Side-chain replacements in a minibinder against a Corynebacterium SseB-domain protein

The surface that this minibinder covers is made of strands and neighbouring loops, with nonpolar side chains lying among charged ones. It belongs to an SseB protein N-terminal domain-containing protein from Corynebacterium.

The target sequence, which may represent a single domain, is: MSFFDRFRKPGEPELLTLPTVLAEVDAQHLDVYLAETLVIINIDENTASTLLNAAQNLTATRFTGNSGRPLTVVPINDPTSRPTLHPDHGWLLPLSPPVVAEIVEYGLGKGEKELESINIAFIVDAL

The 63-residue starting binder is: MNSEELKAFARKLLKDLKEGKRDPKERRREAFGYYEEGEDEVVKIQKEDQKKLIEFLERYLAQ

Predicted structure:
């Protein structure tokens, strides 16, 4: 027997997977940026309204902008879930209960909000 | 974080990125998952996204 200790690395997020059934939405504006450990989601007000509805209804939804990586919101029960970057599918965003609660409370109106439950900030542009 | 705090974070990040003070080797796996394998691929992706990030921060702060 080898002396190789097999440890799971604490703190590494498990990867989200793309749901087989999801709604598709074309976004007028969608960009996702990685600012150190913060994932910044920049969207227009109409796309934000659709994302709010997806969060309220727990509907897996893929948002695709004119360029850049798409963003898919994925309902999930695990409150410790973090975003995932997939080479083909782009960003996967967990809609866990605390994340949904914050999104609904904030309302995703014009402006900026960094969530407390997850390392995500929304920046919603005026139309 | 509120709007003022986020803008302060954005200003400092933009300054550091333009001055080359941010280390692209910094590992962020605790913050989000990557499907890509290998260190070189992560660094390449971060470098490509860094240009877009700088452009975004400039636009955001100019509003």
């Amino acid at each position: 027997m080898s002396f190789f200790d097999r440890f799971r690395k604490p703190g590494e997020p498990e990867l989200l997977t793309l749901p087989t059934v999801l709604a598709e939405v074309d976004a007028q504006h969608l960009d996702v940026y990685l600012a150190e450990t913060l994932v910044i989601i920049n969207i227009d007000e109409n796309t934000a309204s659709t994302l709010l509805n997806a969060a309220q209804n727990l509907t897996a939804t893929r948002f695709t902008g004119n360029s850049g990586r798409p963003l898919t919101v994925v309902p999930i029960n695990d409150p410790t879930s973090r975003p995932t970057l997939h080479p083909d599918h782009g960003w996967l965003l967990p809609l866990s209960p605390p994340v949904v609660a914050e999104i609904v409370e904030y309302g995703l109106g014009k402006g900026e909000k960094e969530l407390e439950s997850i390392n995500i900030a929304f920046i919603v542009d005026a139309l | 974080m509120n709007s003022e705090e986020l803008k302060a974070f954005a200003r400092k990040l933009l300054k550091d990125l333009k001055e080359g003070k941010r280390d692209p080797k910094e590992r962020r796996r605790e913050a989000f998952g990557y499907y890509e394998e290998g260190e070189d691929e992560v660094v390449k992706i971060q470098k490509e996204d860094q240009k877009k990030l700088i452009e975004f921060l400039e636009r955001y702060l100019a509003q």

The binder has three helices. Helix 1 lies against target A35, L38 and E112, helix 2 and the loop after it reach target L34, T37 and the stretch from P83 to P87, and helix 3 covers target Y33, I40 and I123. All structures and effects on binding described here come from a computer model and have not been measured. Each round makes one or more replacements in the baseline, meaning the best design so far, and is judged against it.

1. What does F9->V do in binder helix 1? It gives a poorer predicted binder, so the starting design remains the baseline. The phenylalanine rests on target A35 and L38, two nonpolar strand residues. With valine, the model cannot place the binder reliably, so the new contacts are unknown. A reasonable inference is that the short, branched side chain cannot cover the patch that the ring reaches.

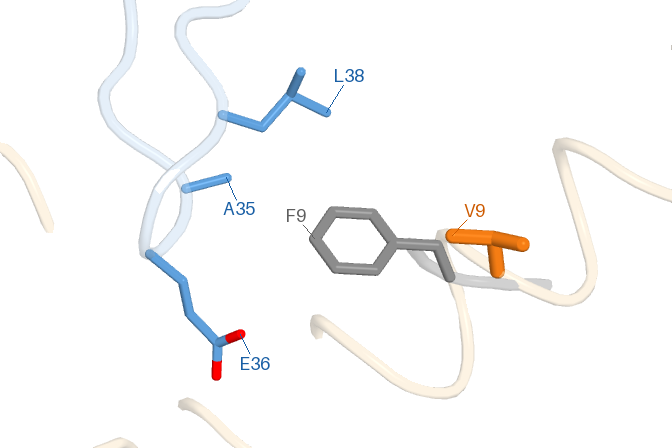
F9->V near target A35, E36 and L38, with the variant laid onto the baseline's pose, the old side chain in gray, the new one in orange and target residues in blue. Here and below, any dashes link polar atoms that lie close in one sampled model; the description keeps to bonds found in a majority of the models.

2. How does L13->E, one turn along the same helix, compare? This variant is a better predicted binder and becomes the baseline. Leucine touches only target A35. Glutamate keeps that contact, adds one with target E36 and hydrogen bonds to its backbone. Elsewhere, binder I45 meets target R69, while binder Y35 loses its backbone bond to target L85. The gains apparently outweigh both that loss and the closeness of two negative side chains.

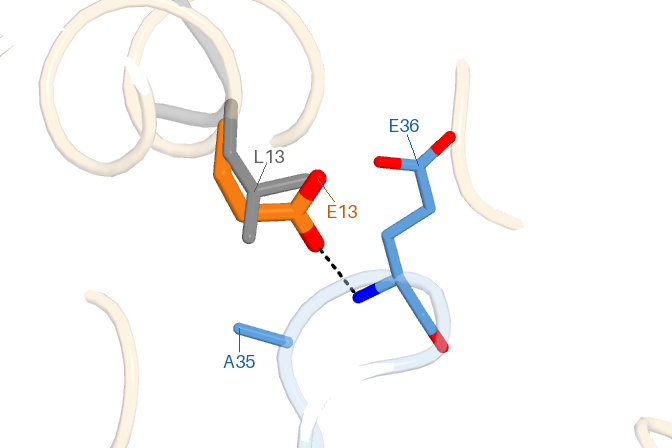
L13->E beside target A35 and E36.

3. What follows from M1->N + S3->Y + L6->R + F9->V at the binder's N-terminal end? The result is a much poorer predicted binder and is set aside. In the baseline, binder M1 touches target E114, binder S3 and L6 meet target E112, and binder F9 covers target A35, E36 and L38. The variant has no dependable docked structure. Valine at position 9 is unfavorable by itself, and the larger drop suggests a further cost that cannot be divided among the other three replacements.

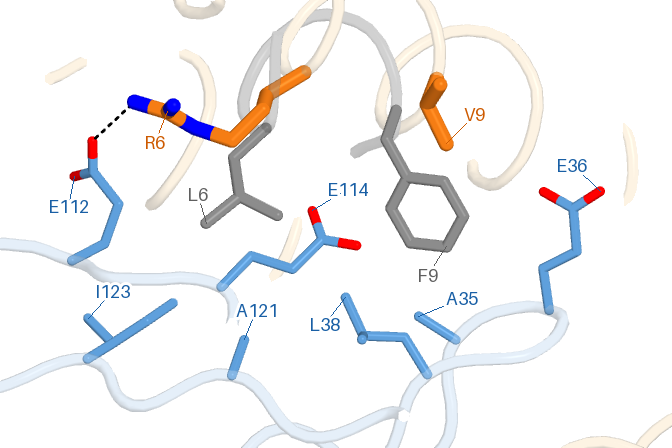
L6->R and F9->V, with target residues including A35, L38, E112 and I123.

4. Does A31->D in helix 2 make a difference? The variant is about as good a predicted binder as the baseline, which keeps its alanine. Both residues lie against target T37 and hydrogen bond to target N119 through their own backbone. Since that bond needs no particular side-chain group, aspartate can preserve it, but the added charge finds no partner.

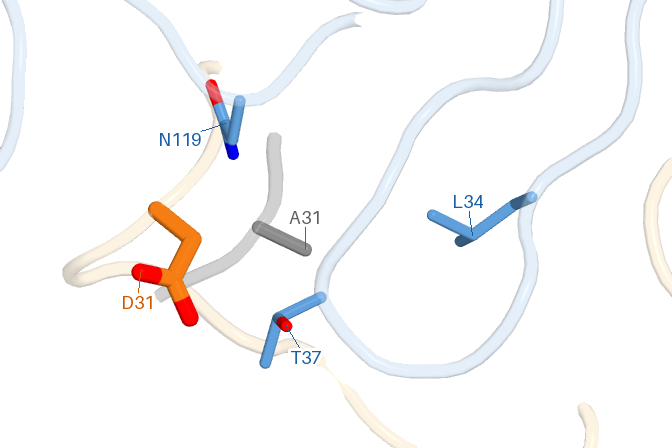
A31->D among target L34, T37 and N119.

5. What is the effect of R22->N + E30->Q + I45->V + L53->M? Together they make a far poorer predicted binder, and none is kept. Beforehand, binder R22 touches target E36, binder E30 meets target T37 and R82, and in helix 3 binder I45 reaches target R69 while binder L53 sits on target Y33 and A35. Afterwards, the binder's placement is uncertain. Several of these replacements look chemically mild, but four contact points change at once and no single one can be blamed.

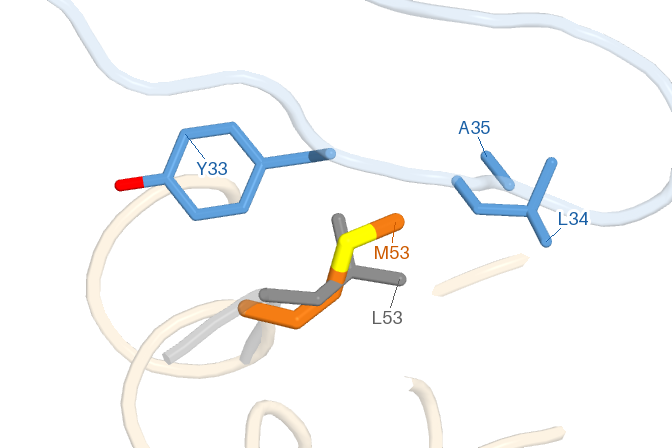
L53->M next to target Y33, L34 and A35.

6. How does the design fare with E13->Y + I45->E + R59->Y + Y60->K? It is a much poorer predicted binder, and the baseline stands. Tyrosine at binder position 13 still touches target A35 but lacks the bond to the target E36 backbone. In helix 3, binder K60 gives up the tyrosine's hydrogen bond and packing with target E112, and binder Y59 finds no lasting partner. Binder E45 does form a salt bridge with target R69. The losses plausibly outweigh that pairing, though this round isolates none of them.

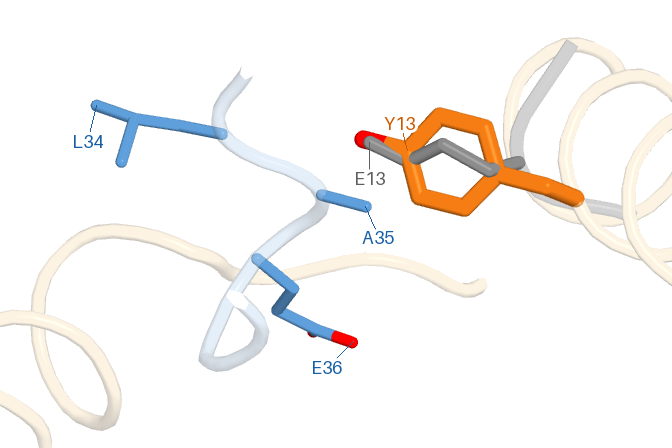
E13->Y alongside target L34, A35 and E36.

7. What happens when K52->E reverses a charge in helix 3? The variant is neither a better nor a poorer predicted binder, and lysine stays. Either side chain only grazes target Y33 in this comparison, which probably explains why the sign of the charge matters so little.

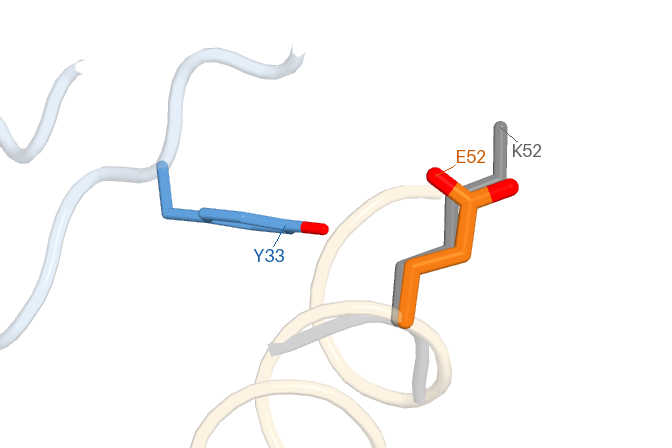
K52->E near target Y33.

8. And what of R59->H, near the end of that helix? Predicted binding is about the same, so the baseline is unchanged. Arginine makes only glancing contact with target Y33, N42 and D125, and histidine makes none that persists. There seems to be little to lose at this position.

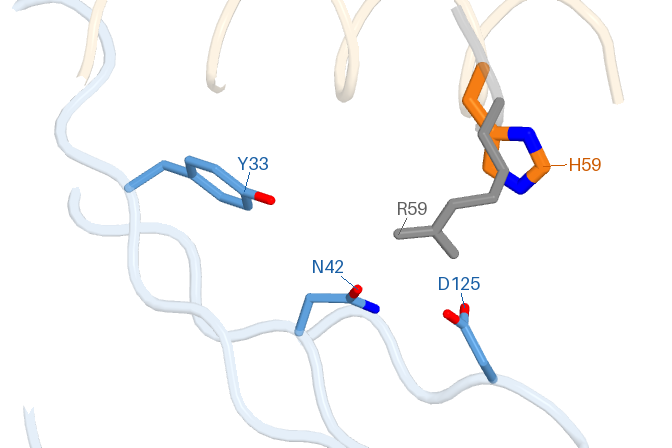
R59->H with target Y33, N42 and D125.

9. Where does E13->G + E30->D + Y34->H + F56->K leave the design? It is a far poorer predicted binder, with no trustworthy bound arrangement, and is dropped. Glycine removes the side chain that meets target A35 and E36, while lysine puts a charge where binder F56 lies on target Y33, I40, N42 and I123. Binder E30, which touches target T37, is shortened, and binder Y34 had only faint contacts to lose. Positions 13 and 56 are plausible suspects, but their effects are not separated here.

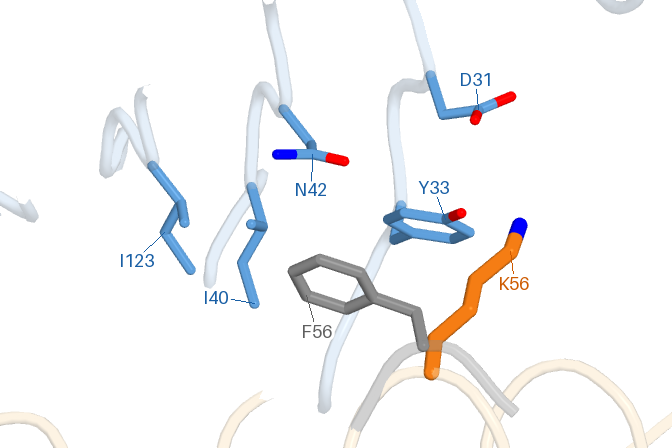
F56->K, with the variant laid onto the baseline's pose, near target Y33, I40, N42 and I123.

10. What does the single replacement F56->N do? It yields a much poorer predicted binder, so phenylalanine is retained. The ring spans a largely nonpolar strand surface formed by target Y33, I40, N42 and I123, and with asparagine the model settles on no reliable complex. A small polar amide is probably ill suited to this surface, since burying it costs hydrogen bonds to water.

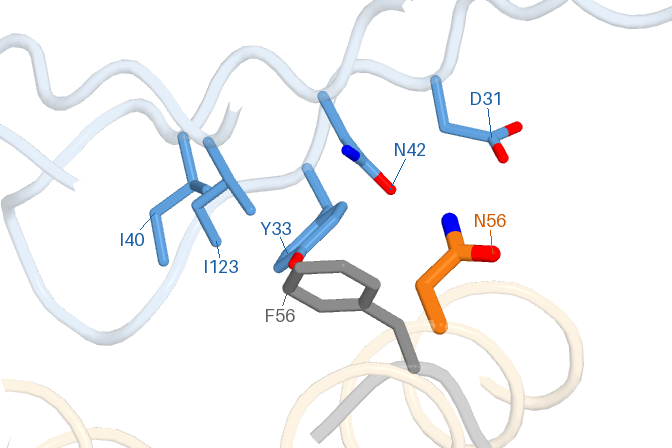
F56->N facing target D31, Y33, I40, N42 and I123.

11. How does F9->R in helix 1 turn out? Arginine makes a poorer predicted binder and is not adopted. It forms a salt bridge with target E114 but abandons the ring's contacts with target A35, E36 and L38. Read with round 1, this suggests that the position needs nonpolar bulk, which neither a small hydrophobic residue nor a long charged one supplies.

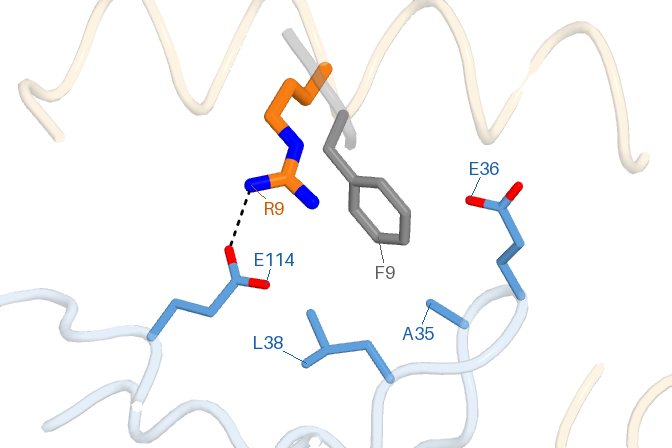
F9->R with target A35, E36, L38 and E114.

12. What comes of Y35->P in the loop after helix 2? A better predicted binder results, and proline is carried forward. Tyrosine touches target L15, T84 and H86 and hydrogen bonds to the backbone of target L16. Proline loses that bond and the T84 contact, and lies against target L15, H86 and P87. Binder V42 also gains contact with target P87. Because proline restricts the backbone, it may hold the loop in a shape that fits this stretch.

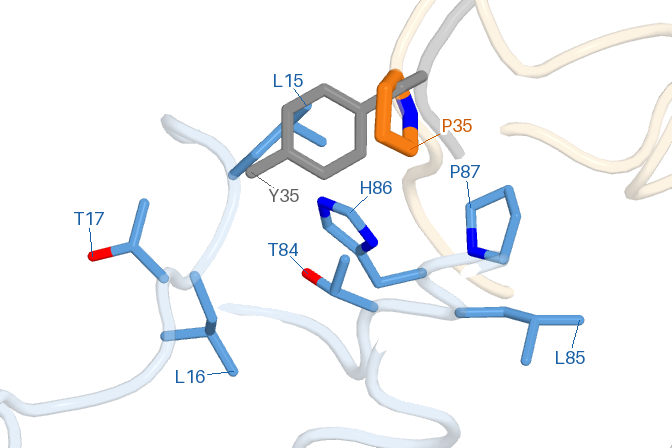
Y35->P beside target L15 to T17 and T84 to P87.

13. Further along that loop, what does G38->R change? The variant is a better predicted binder and takes over as the baseline. Glycine hardly reaches target P87, whereas arginine rests on it and forms a salt bridge with target D88. Binder I45 now meets target P87 too, although binder E36 comes near the similarly charged target E12. Arginine probably suits the site because it offers a hydrocarbon stem to the proline and a positive tip to the aspartate.

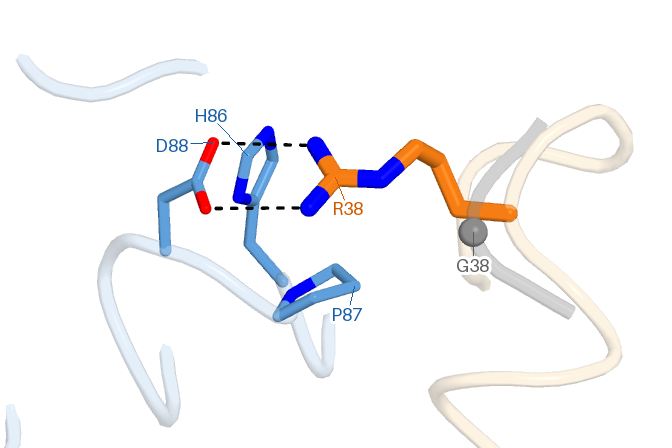
G38->R next to target H86, P87 and D88.

14. How does R38->Y compare at the same position? With tyrosine the design is a poorer predicted binder, so arginine stays. The ring contacts target H86 and P87, and a hydrogen bond to target D88 takes the place of the salt bridge. Binder P35 also loses its contact with target P87. The charge pair appears to be worth more than the neutral bond, even though binder R27 gains a salt bridge with target E36 elsewhere.

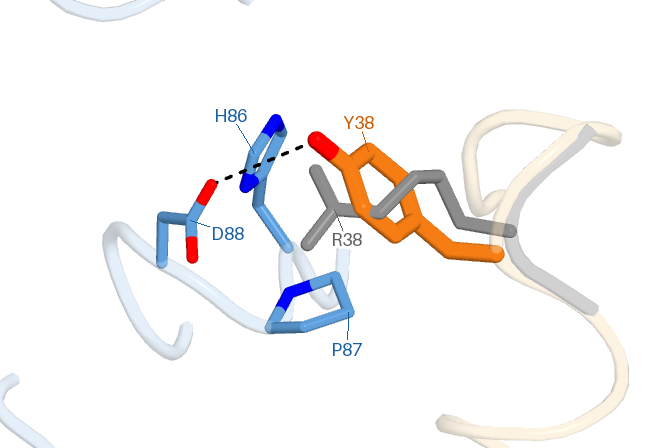
R38->Y next to target H86, P87 and D88.

15. What is the consequence of A31->L in helix 2? The design becomes a far poorer predicted binder, and alanine is kept. Leucine holds neither the contact with target T37 nor the backbone hydrogen bond to target N119, and neighbouring binder F32 comes away from target L85. Aspartate is tolerated in round 4, so merely exceeding alanine's size is not the problem. More likely, leucine's greater bulk does not fit and displaces this segment.

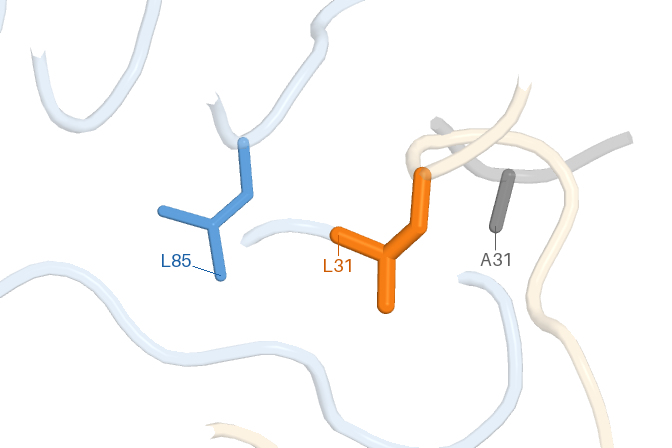
A31->L, with the baseline binder laid onto the variant's pose and target L85 shown.

16. What do S3->R + R27->N + R28->I + F32->V do together? They give a better predicted binder, and all four enter the baseline. Binder I28 settles on target L34, where arginine had no stable contact, and binder N27 makes firmer contact with target E36. Binder V32 keeps target L34 and W91 but lets go of P83 and L85, while binder R3 touches target E112 without serine's hydrogen bond. In helix 3, binder V42 gains target L85, and binder Q46 meets target L34 and bonds to its backbone. Closer packing around target L34 may explain the gain, but no one replacement can take the credit.

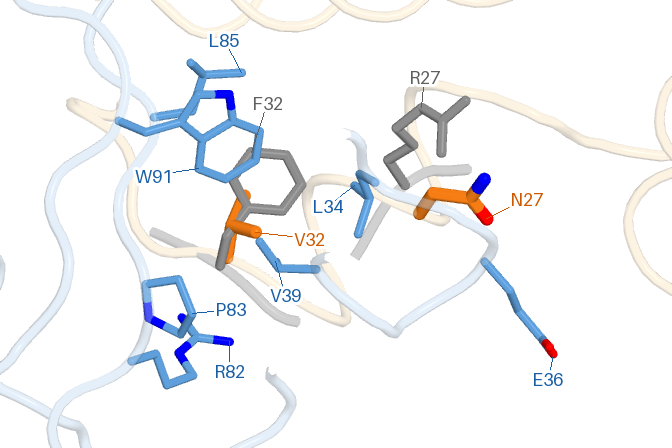
F32->V and R27->N, with target residues including L34, E36, P83, L85 and W91.

17. What does V42->F bring to helix 3? It makes a poorer predicted binder, and valine remains. Valine touches both target L85 and P87, while phenylalanine keeps only L85. Binder R22 and N27 also lose interactions with target E36, and binder Q46 loses its bond to the target L34 backbone. Despite new contacts with target R82 and T84, the larger ring seems to nudge the binder out of its fit.

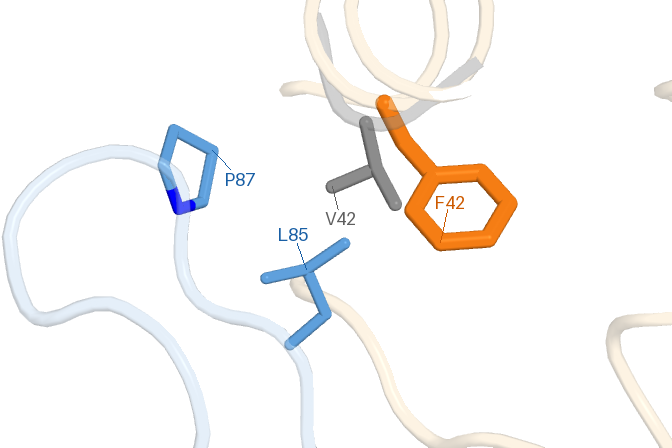
V42->F against target L85 and P87.

18. How does the design respond to F56->V? It is a comparable predicted binder, and the baseline keeps phenylalanine. Valine retains target Y33 and adds target D31, but no longer reaches target I40, N42 or I123. The contacts alone do not explain why this costs so little. The contrast with asparagine in round 10, although made on an earlier baseline, suggests that nonpolar character matters more here than an aromatic ring.

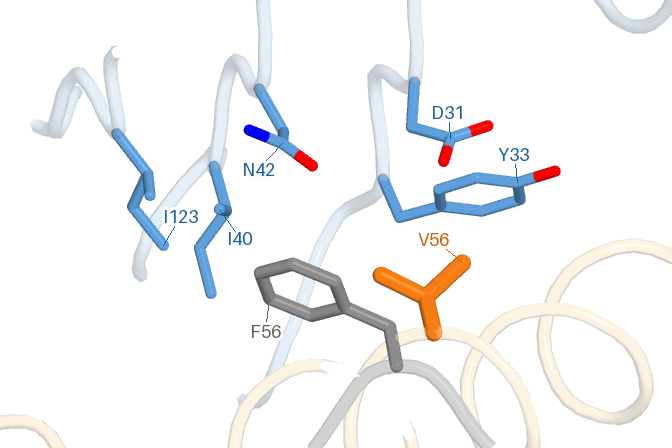
F56->V facing target D31, Y33, I40, N42 and I123.

The best design of the series is the baseline from round 16, a far better predicted binder than the start, with a confidently modelled interface. It carries S3->R + L13->E + R27->N + R28->I + F32->V + Y35->P + G38->R.

Its sequence is: MNREELKAFARKELKDLKEGKRDPKENIREAVGYPEEREDEVVKIQKEDQKKLIEFLERYLAQ

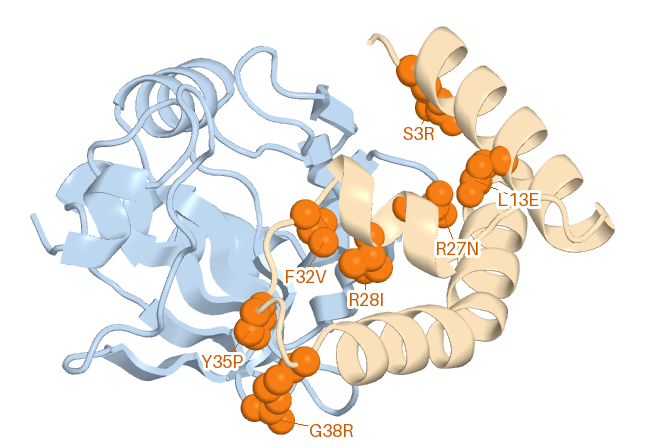
The whole final complex, with the target in pale blue, the binder in pale orange and the side chains that differ from the start as orange spheres.

On the target's strands, the predictions favor nonpolar cover. Binder position 9 does best with phenylalanine over target A35 and L38, and position 56 accepts phenylalanine or valine against target Y33. Nearby, glutamate is preferred to leucine at binder position 13, where it bonds to the target E36 backbone. Along target L85 to D88, the favored binder residues are proline at 35, valine at 42 and arginine at 38, whose charge pairs with target D88. Binder position 31 takes alanine or aspartate, both of which preserve the backbone bond to target N119. Binder I28 and V32 on target L34 are supported only as part of a group.

The predictions argue against valine or arginine at binder position 9, asparagine at 56, trading arginine for tyrosine at 38, and bulky residues such as leucine at 31 or phenylalanine at 42. Positions 52 and 59 tolerate the single replacements tried. Overall, they favor a salt bridge that comes with added packing, as at position 38, over one that comes at its expense, as at position 9.